Researcher: The target is an NTP-binding protein from Gammaproteobacteria.

Target sequence: MNGQFRAFEVRRNDPQTIAVVGDIDVHSVLLARREGEALLCEMEKACEVDLIDLGQAGSVVMSMLLCWMRLANAKSVELSIVNAPQRFSELCRASGLDRVLFGKRR

Starting minibinder: SKRRKLFKKALREAIEFIKYFSDKTEEEQELAYDLFYALVARVSSLNKQGSPSISSPELFPFRDSTGVKSTDEMIATLKKMLKNIR

The two are predicted to dock like this:
């Protein structure tokens, strides 16, 4: 069916954990962003974004995570990102975003 | 260097990303604006000690102080940054 295929999943693994699974590109990132924002709006105090199963990802995933961090900050939810694959973390570091994305937040 | 090559890759991907969203709604284009301003802030932080935080005015001042840039202006800025990297 057109428009129903997707290679990613954004889901709540625990009350405070969002898992990002699979491949996200320019065609899917807006939907993925919206799904994560909906989950984040249901959370209080803290949110952990688990990237252990993140597949192919580029700059669009950095943008998605920045959007989630902006929302979390506005809600006073402490968002942390964990288990990023090495190739994604290297892209973030090269882009100057490693401190923003992976550093501790207050 | 490998780090410089990856940054060039990130800039090229951002240019293509902004092009893809150039005819989309303002809400959809918001993804491109955040990435653009984050990458521009990185260049600014190379001239300063330390890195900006997600709550830092340095990360988001271009959205607030300069208003919304057109996608053409964003692409031109990123292309200039890409050309100046050695």
């Amino acid at each position: 069916m057109n428009g129903q295929f997707r290679a990613f999943e954004v889901r709540r693994n625990d009350p405070q954990t969002i898992a990002v699974v699979g491949d996200i590109d320019v065609h899917s990132v807006l939907l993925a962003r919206r799904e994560g924002e909906a989950l984040l709006c249901e959370m209080e105090k803290a949110c952990e974004v688990d990237l252990i199963d993140l597949g192919q990802a580029g700059s669009v995933v950095m943008s998605m995570l920045l959007c989630w961090m902006r929302l979390a900050n506005a809600k006073s939810v402490e968002l942390s990102i964990v288990n990023a694959p090495q190739r994604f973390s290297e892209l973030c570091r090269a882009s100057g975003l490693d401190r923003v994305l992976f550093g501790k937040r207050r | 260097s490998k780090r410089r090559k990856l940054f060039k890759k990130a800039l090229r991907e951002a240019i293509e990303f902004i092009k893809y969203f150039s005819d989309k709604t303002e809400e959809e284009q918001e993804l491109a604006y955040d990435l653009f301003y984050a990458l521009v802030a990185r260049v600014s932080s190379l001239n300063k000690q330390g890195s900006p935080s997600i709550s830092s005015p340095e990360l988001f001042p271009f959205r607030d102080s300069t208003g919304v840039k057109s996608t053409d202006e964003m692409i031109a800025t990123l292309k200039k940054m890409l050309k100046n990297i050695r």

Modeller: All structures and outcomes here are computed predictions, with no experiment to confirm them.

Researcher: Binder Arg42 hydrogen-bonds to the backbone of target Ala94 and Ser95, and Phe60 rests on target Arg70. Do R42M and F60D improve complementarity?

Modeller: No, predicted binding is about unchanged, so the starting design remains the incumbent. The pose shifts: Met42 packs against target Ser59, Met62, Ser95 and Leu97, while Asp60 finds no steady partner. New packing may offset the lost contacts.

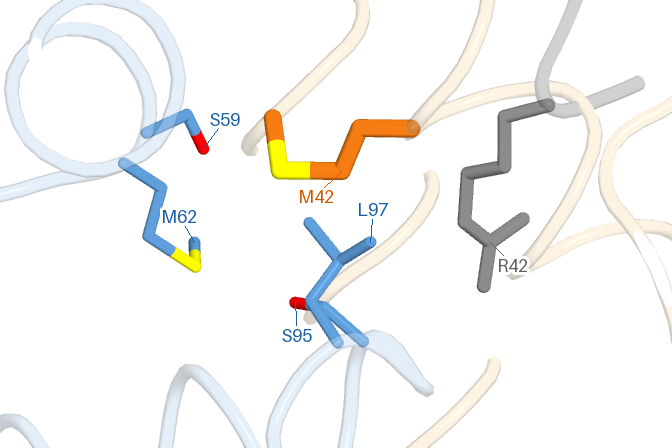
R42M near target Ser59, Met62, Ser95 and Leu97, with the old binder overlaid on the new pose (old side chain gray, new orange, target blue). Here and below, any dashes link polar atoms that lie close in one sampled model; a bond that most other predictions lack is treated as absent in the text.

Researcher: Binder Leu6 touches target Glu90 and Ala94, Glu28 touches target Leu30, and Ser51 touches target Arg99. Would swapping to L6M, E28Q and S51Y improve our hit?

Modeller: No, a predicted setback. The variant has no reliable pose, so the cause is unclear.

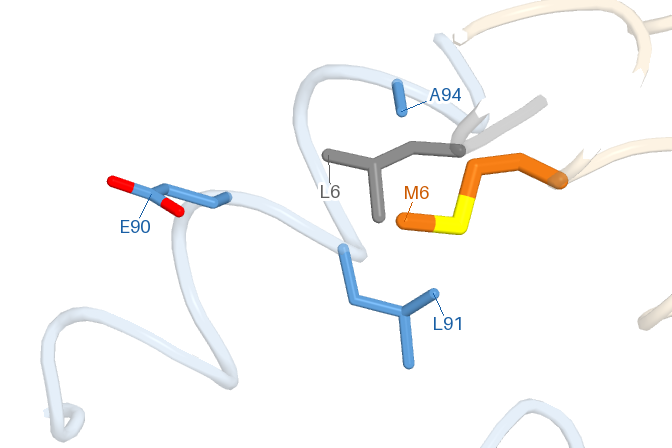
L6M beside target Glu90, Leu91 and Ala94.

Researcher: Binder Tyr20 hydrogen-bonds to target His27, Leu31 sits among target Leu30, Arg33, Ser63 and Cys67, and Leu35 meets target Ser59. Gain, loss or no change from Y20W, L31A and L35F?

Modeller: A large predicted loss, with the placement uncertain. Trimming one leucine and enlarging its neighbour may spoil helix 2's fit, though Trp20 could also contribute.

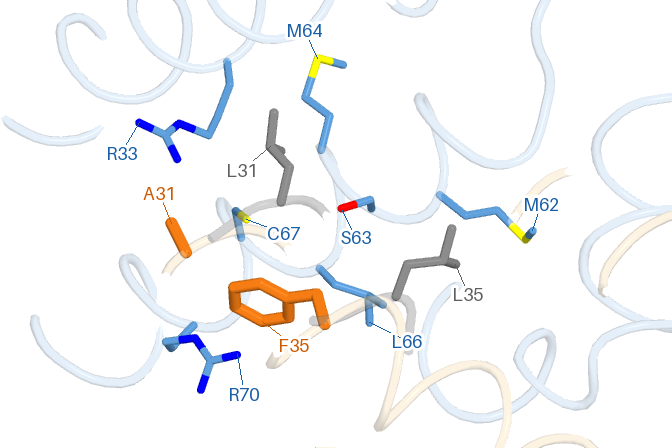
L31A and L35F overlaid on the earlier pose, near target Arg33, Met62, Ser63 and Cys67.

Researcher: Can L6A and F60M be regarded as beneficial? Leu6 packs against target Glu90 and Ala94, and Phe60 against target Arg70.

Modeller: No, they are predicted to be detrimental. No dependable pose emerges, but smaller side chains may cover those patches less well.

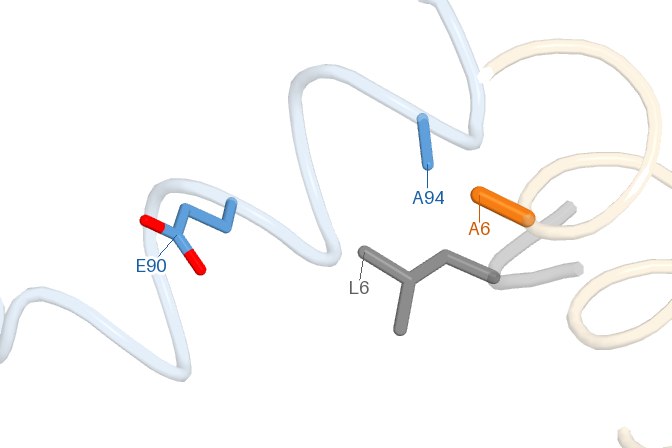
L6A beside target Glu90 and Ala94.

Researcher: Binder Leu39 grazes target Ser95, and loop residue Pro52 grazes target Val100. Do L39K and P52R make the binder less effective?

Modeller: Yes, far less in the prediction, and the pose is unresolved. Such faint contacts don't explain it; the substitutions might disturb the binder's own shape.

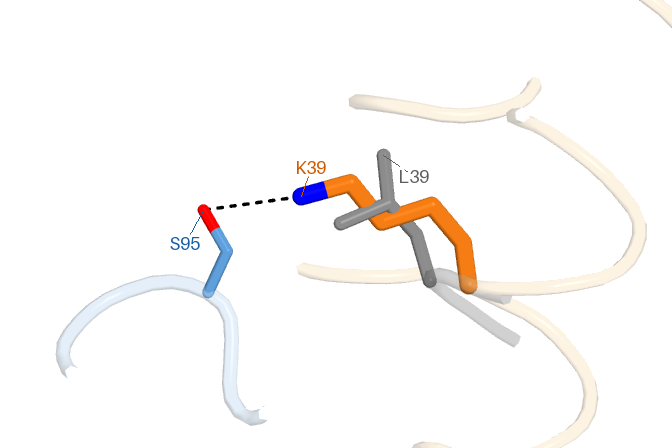
L39K beside target Ser95.

Researcher: Binder Leu31 nestles by target Leu30 and Cys67, and Asp34 forms a salt bridge with target Arg70. Do L31R and D34S improve complementarity?

Modeller: No, predicted binding worsens sharply, without a trustworthy pose. Removing an acid and adding a base plausibly suits this arginine-rich surface poorly.

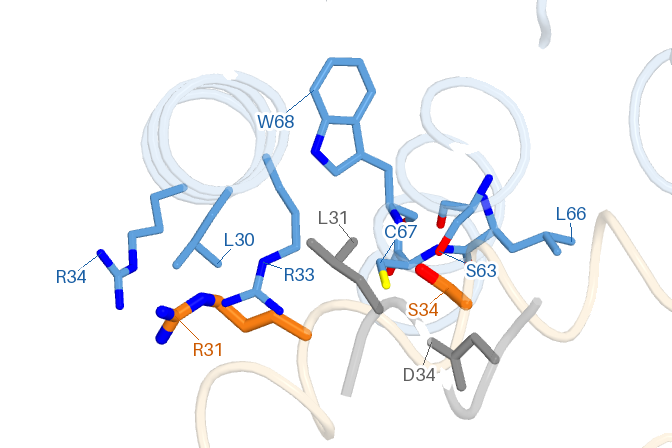
L31R and D34S overlaid on the earlier pose, near target Leu30, Arg33, Arg34 and Cys67.

Researcher: Binder Phe17 lies against target Val60 and Ser63, and Glu28 against target Leu30. Would F17N with E28D improve our hit?

Modeller: Yes, a large predicted improvement, and this becomes the incumbent. Asn17 hydrogen-bonds to target Ser59 and still touches Val60. Asp28 adds salt bridges to target Arg33 and Arg34, and binder Asp34 and Leu35 reach target Leu66. Better polar pairing may let helix 2 settle closer, though neither mutation can be credited alone.

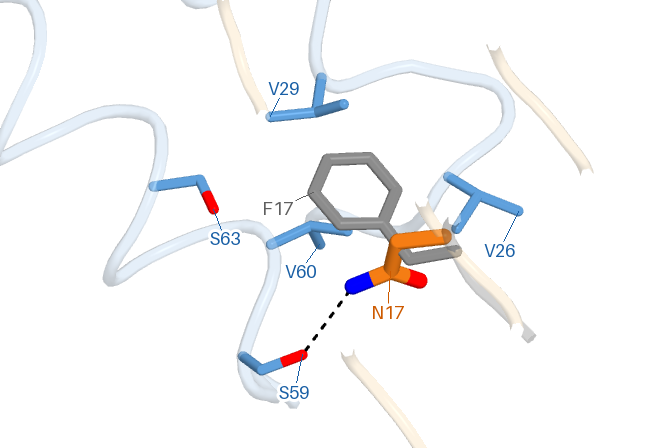
F17N among target Val26, Val29, Ser59, Val60 and Ser63.

Researcher: Binder Tyr20 contacts target Val26 and His27, Ser55 touches target Arg99, and Phe60 covers target Met69 and Arg70. Gain, loss or no change from Y20A, S55T and F60D?

Modeller: A heavy predicted loss. Ala20 keeps only target Val26, while Thr55 and Asp60 make no lasting contact. F60D appeared in a neutral variant earlier, so I suspect the lost hydrogen bond to target His27, though the backgrounds differ.

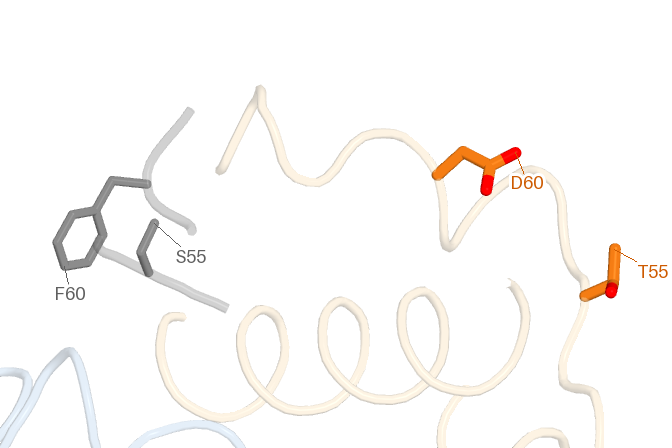
F60D and S55T, with the old binder overlaid on the new pose and no target residue close enough to draw.

Researcher: Can L6D, L35M and S53Q be considered beneficial? Leu6 meets target Glu90 and Ala94, Leu35 spans target Ser59, Met62, Ser63 and Leu66, and Ser53 hydrogen-bonds to target Asp98 and Arg99.

Modeller: No, they are predicted to be strongly detrimental. The pose is uncertain, but Asp6 could repel target Glu90, and glutamine may be too long for the loop's hydrogen bonds.

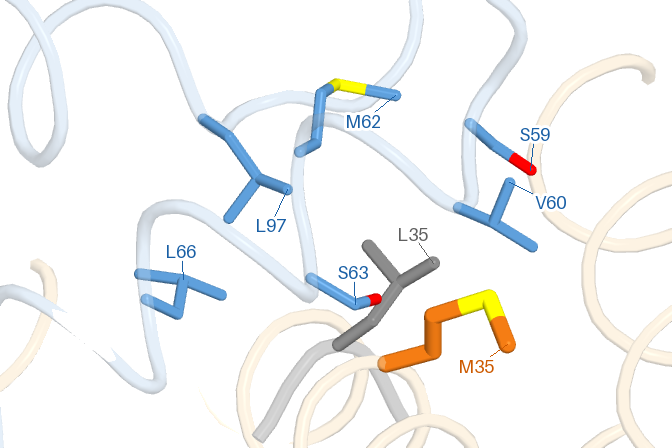
L35M near target Ser59, Met62, Ser63, Leu66 and Leu97.

Researcher: Binder Glu27 brushes target Arg33, and Arg63 lies against target Arg70 despite their like charges. Do E27M and R63K make the binder less effective?

Modeller: Yes, much less, by prediction. Met27 still only brushes target Arg33, Lys63 loses its partner, and binder Leu35 leaves target Met62 and Leu66. Arginine's flat end may stack in a way lysine cannot.

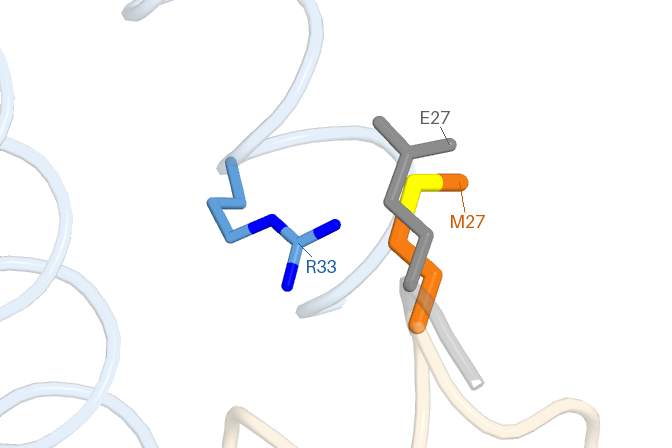
E27M beside target Arg33.

Researcher: Binder Glu13 hydrogen-bonds to the side chain and backbone of target Ser59, while Arg63 and Asp64 both engage target Arg70. Do E13D, R63K and D64G improve complementarity?

Modeller: No, modelled binding worsens greatly. Asp13 touches target Ser59 but seems too short for the hydrogen bonds. Lys63 and Gly64 let go of target Arg70, sacrificing a salt bridge.

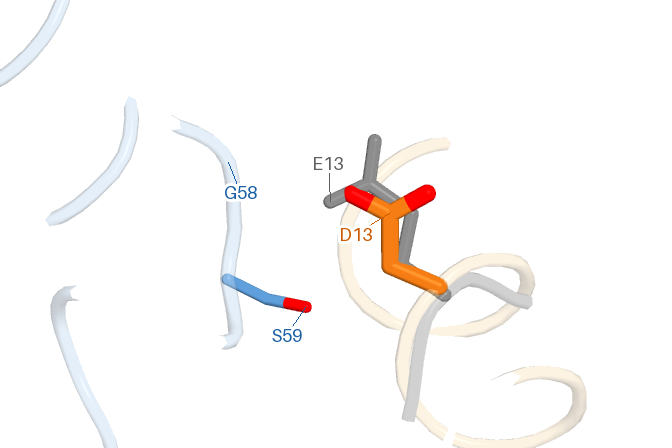
E13D beside target Gly58 and Ser59.

Researcher: Binder Lys2 has no steady contact, and Arg3 presses against target Arg93. Would K2T with R3T improve our hit?

Modeller: Yes, a predicted improvement, and it takes over as incumbent. Thr2 stays free, while Thr3 packs on target Ala94. Shedding positive charge near target Arg93 probably eases repulsion.

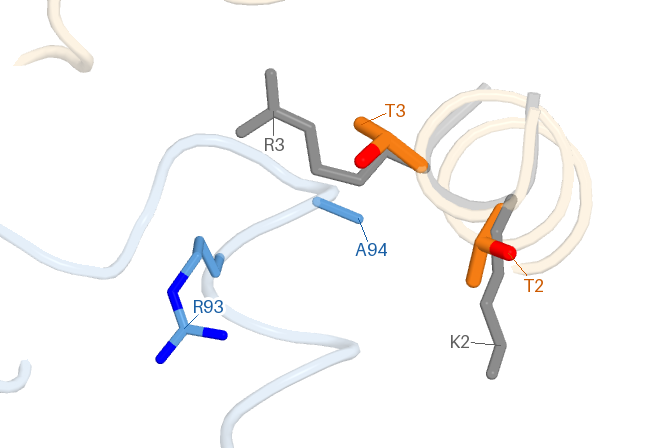
R3T and K2T near target Arg93 and Ala94.

Researcher: Binder Phe21 packs against target Leu30 and Val60, and Arg63 against target Arg70. Gain, loss or no change from F21L and R63Y?

Modeller: A large computed loss. Leu21 touches target Val26 and Leu30 but not Val60, and Tyr63 holds no contact. Poorer filling of that hydrophobic patch, the lost arginine pairing, or both could be responsible.

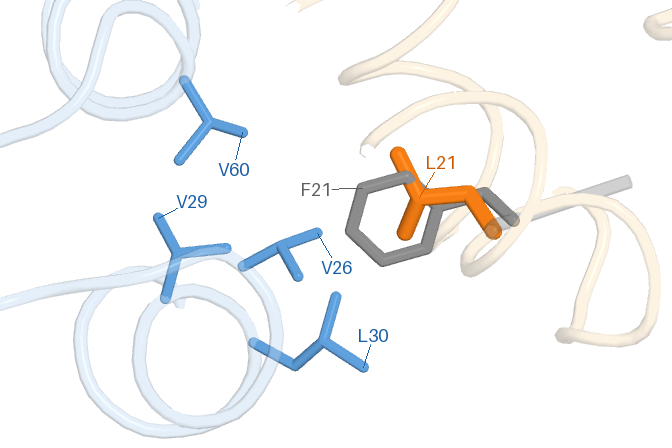
F21L among target Val26, Val29, Leu30 and Val60.

Researcher: Can E27D, L35S and R63M be called beneficial? Glu27 now forms a salt bridge with target Arg33, Leu35 packs on target Ser59 and Met62, and Arg63 on target Arg70.

Modeller: No, the prediction is markedly detrimental. Asp27 scarcely reaches target Arg33, Ser35 only grazes target Ser63, and Met63 disengages. Serine is probably too small and polar to replace the leucine, but all three weaken contacts.

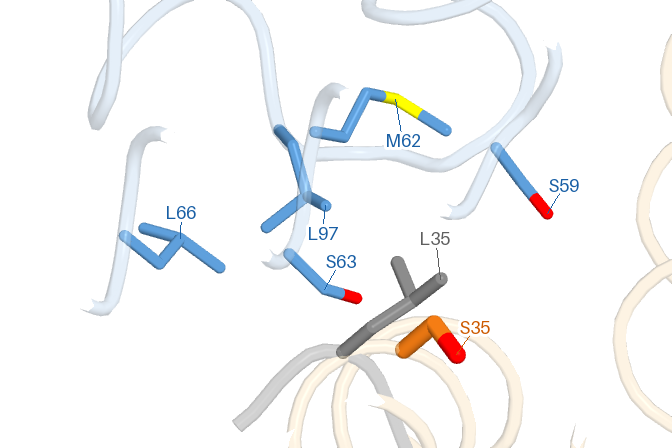
L35S near target Ser59, Met62, Ser63, Leu66 and Leu97.

Researcher: Binder Ser55 skims target Arg99 and Val100, Phe60 covers target Met69 and Arg70, and Asp64 pairs with that arginine. Do S55G, F60R and D64L make the binder less effective?

Modeller: Yes, it is predicted to be far less effective. None of the new residues holds a contact, and binder Arg63 also leaves target Arg70. Added positive charge and a missing salt bridge likely loosen helix 3.

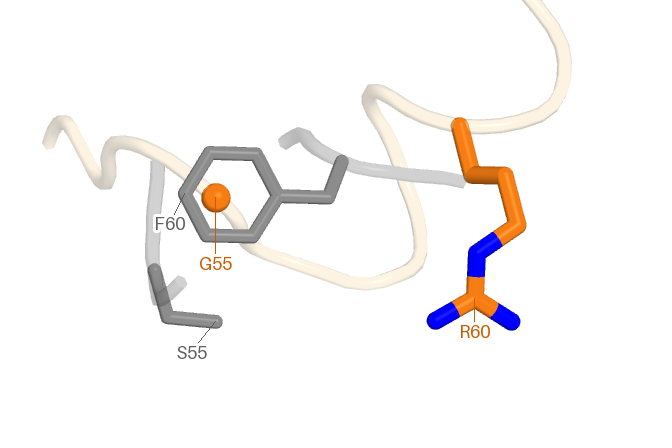
F60R and S55G, with the old binder overlaid on the new pose and no target residue near enough to draw.

Researcher: Binder Phe7 lightly touches target Ala94 and Ser95, Ser56 rests on target Val100, and Pro57 has no steady partner. Do F7L, S56M and P57E improve complementarity?

Modeller: Yes, predicted binding improves, and these mutations are kept. Met56 reaches target Asn73 and Arg105, while Leu7 stays marginal and Glu57 stays free. Methionine's length may extend the interface, though its effect isn't isolated. Binder Asn17 loses its hydrogen bond to target Ser59, so that bond seems dispensable.

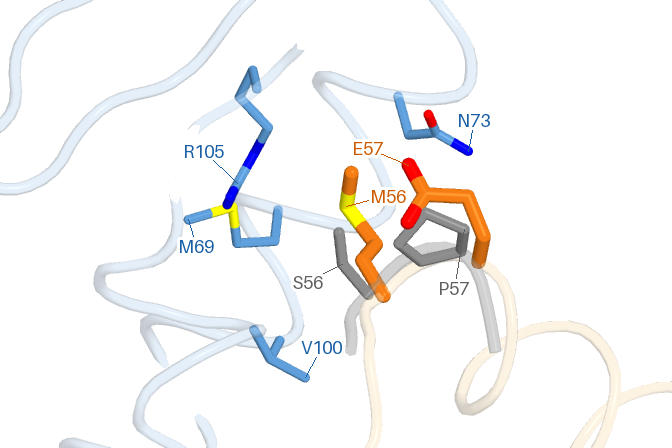
S56M and P57E near target Met69, Asn73, Val100 and Arg105.

Researcher: Which design is best overall?

Modeller: That last variant, carrying K2T, R3T, F7L, F17N, E28D, S56M and P57E. It is predicted to bind far better than the start, with a confidently modelled interface.

Final sequence: STTRKLLKKALREAIENIKYFSDKTEEDQELAYDLFYALVARVSSLNKQGSPSISMEELFPFRDSTGVKSTDEMIATLKKMLKNIR

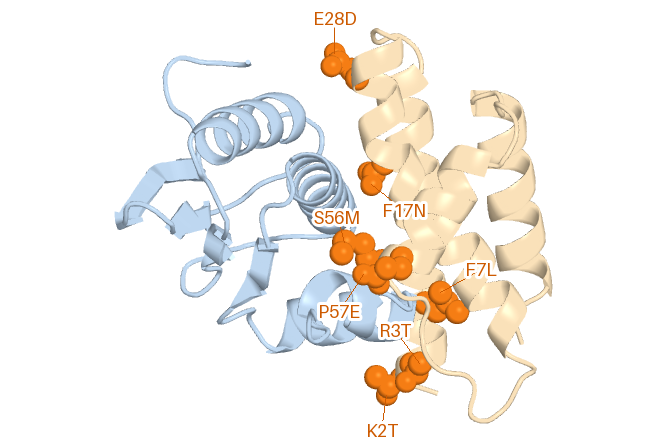
The final complex, with the target pale blue, the binder pale orange and side chains that differ from the start as orange spheres.

Researcher: What does this target want from a binder?

Modeller: The predictions favor a hydrophobic centre, with binder Phe21, Leu31 and Leu35 against target Val29, Leu30, Val60, Met62 and Cys67. Around it they favor hydrogen bonds from Glu13 to target Ser59, Tyr20 to target His27, and Ser53 to target Asp98 and Arg99. Target Arg70 suits the acids Asp34 and Asp64, with Phe60 and Arg63 packed alongside.

At the edges, they favor a small neutral residue at binder position 3, leucine at 6, asparagine at 17 together with aspartate at 28, and a long side chain at 56. They disfavor shrinking or charging the central leucines, shortening Glu13, removing the acids near target Arg70, and replacing Arg63 despite its charge. Because the mutations always come in groups, each single-position preference remains an inference.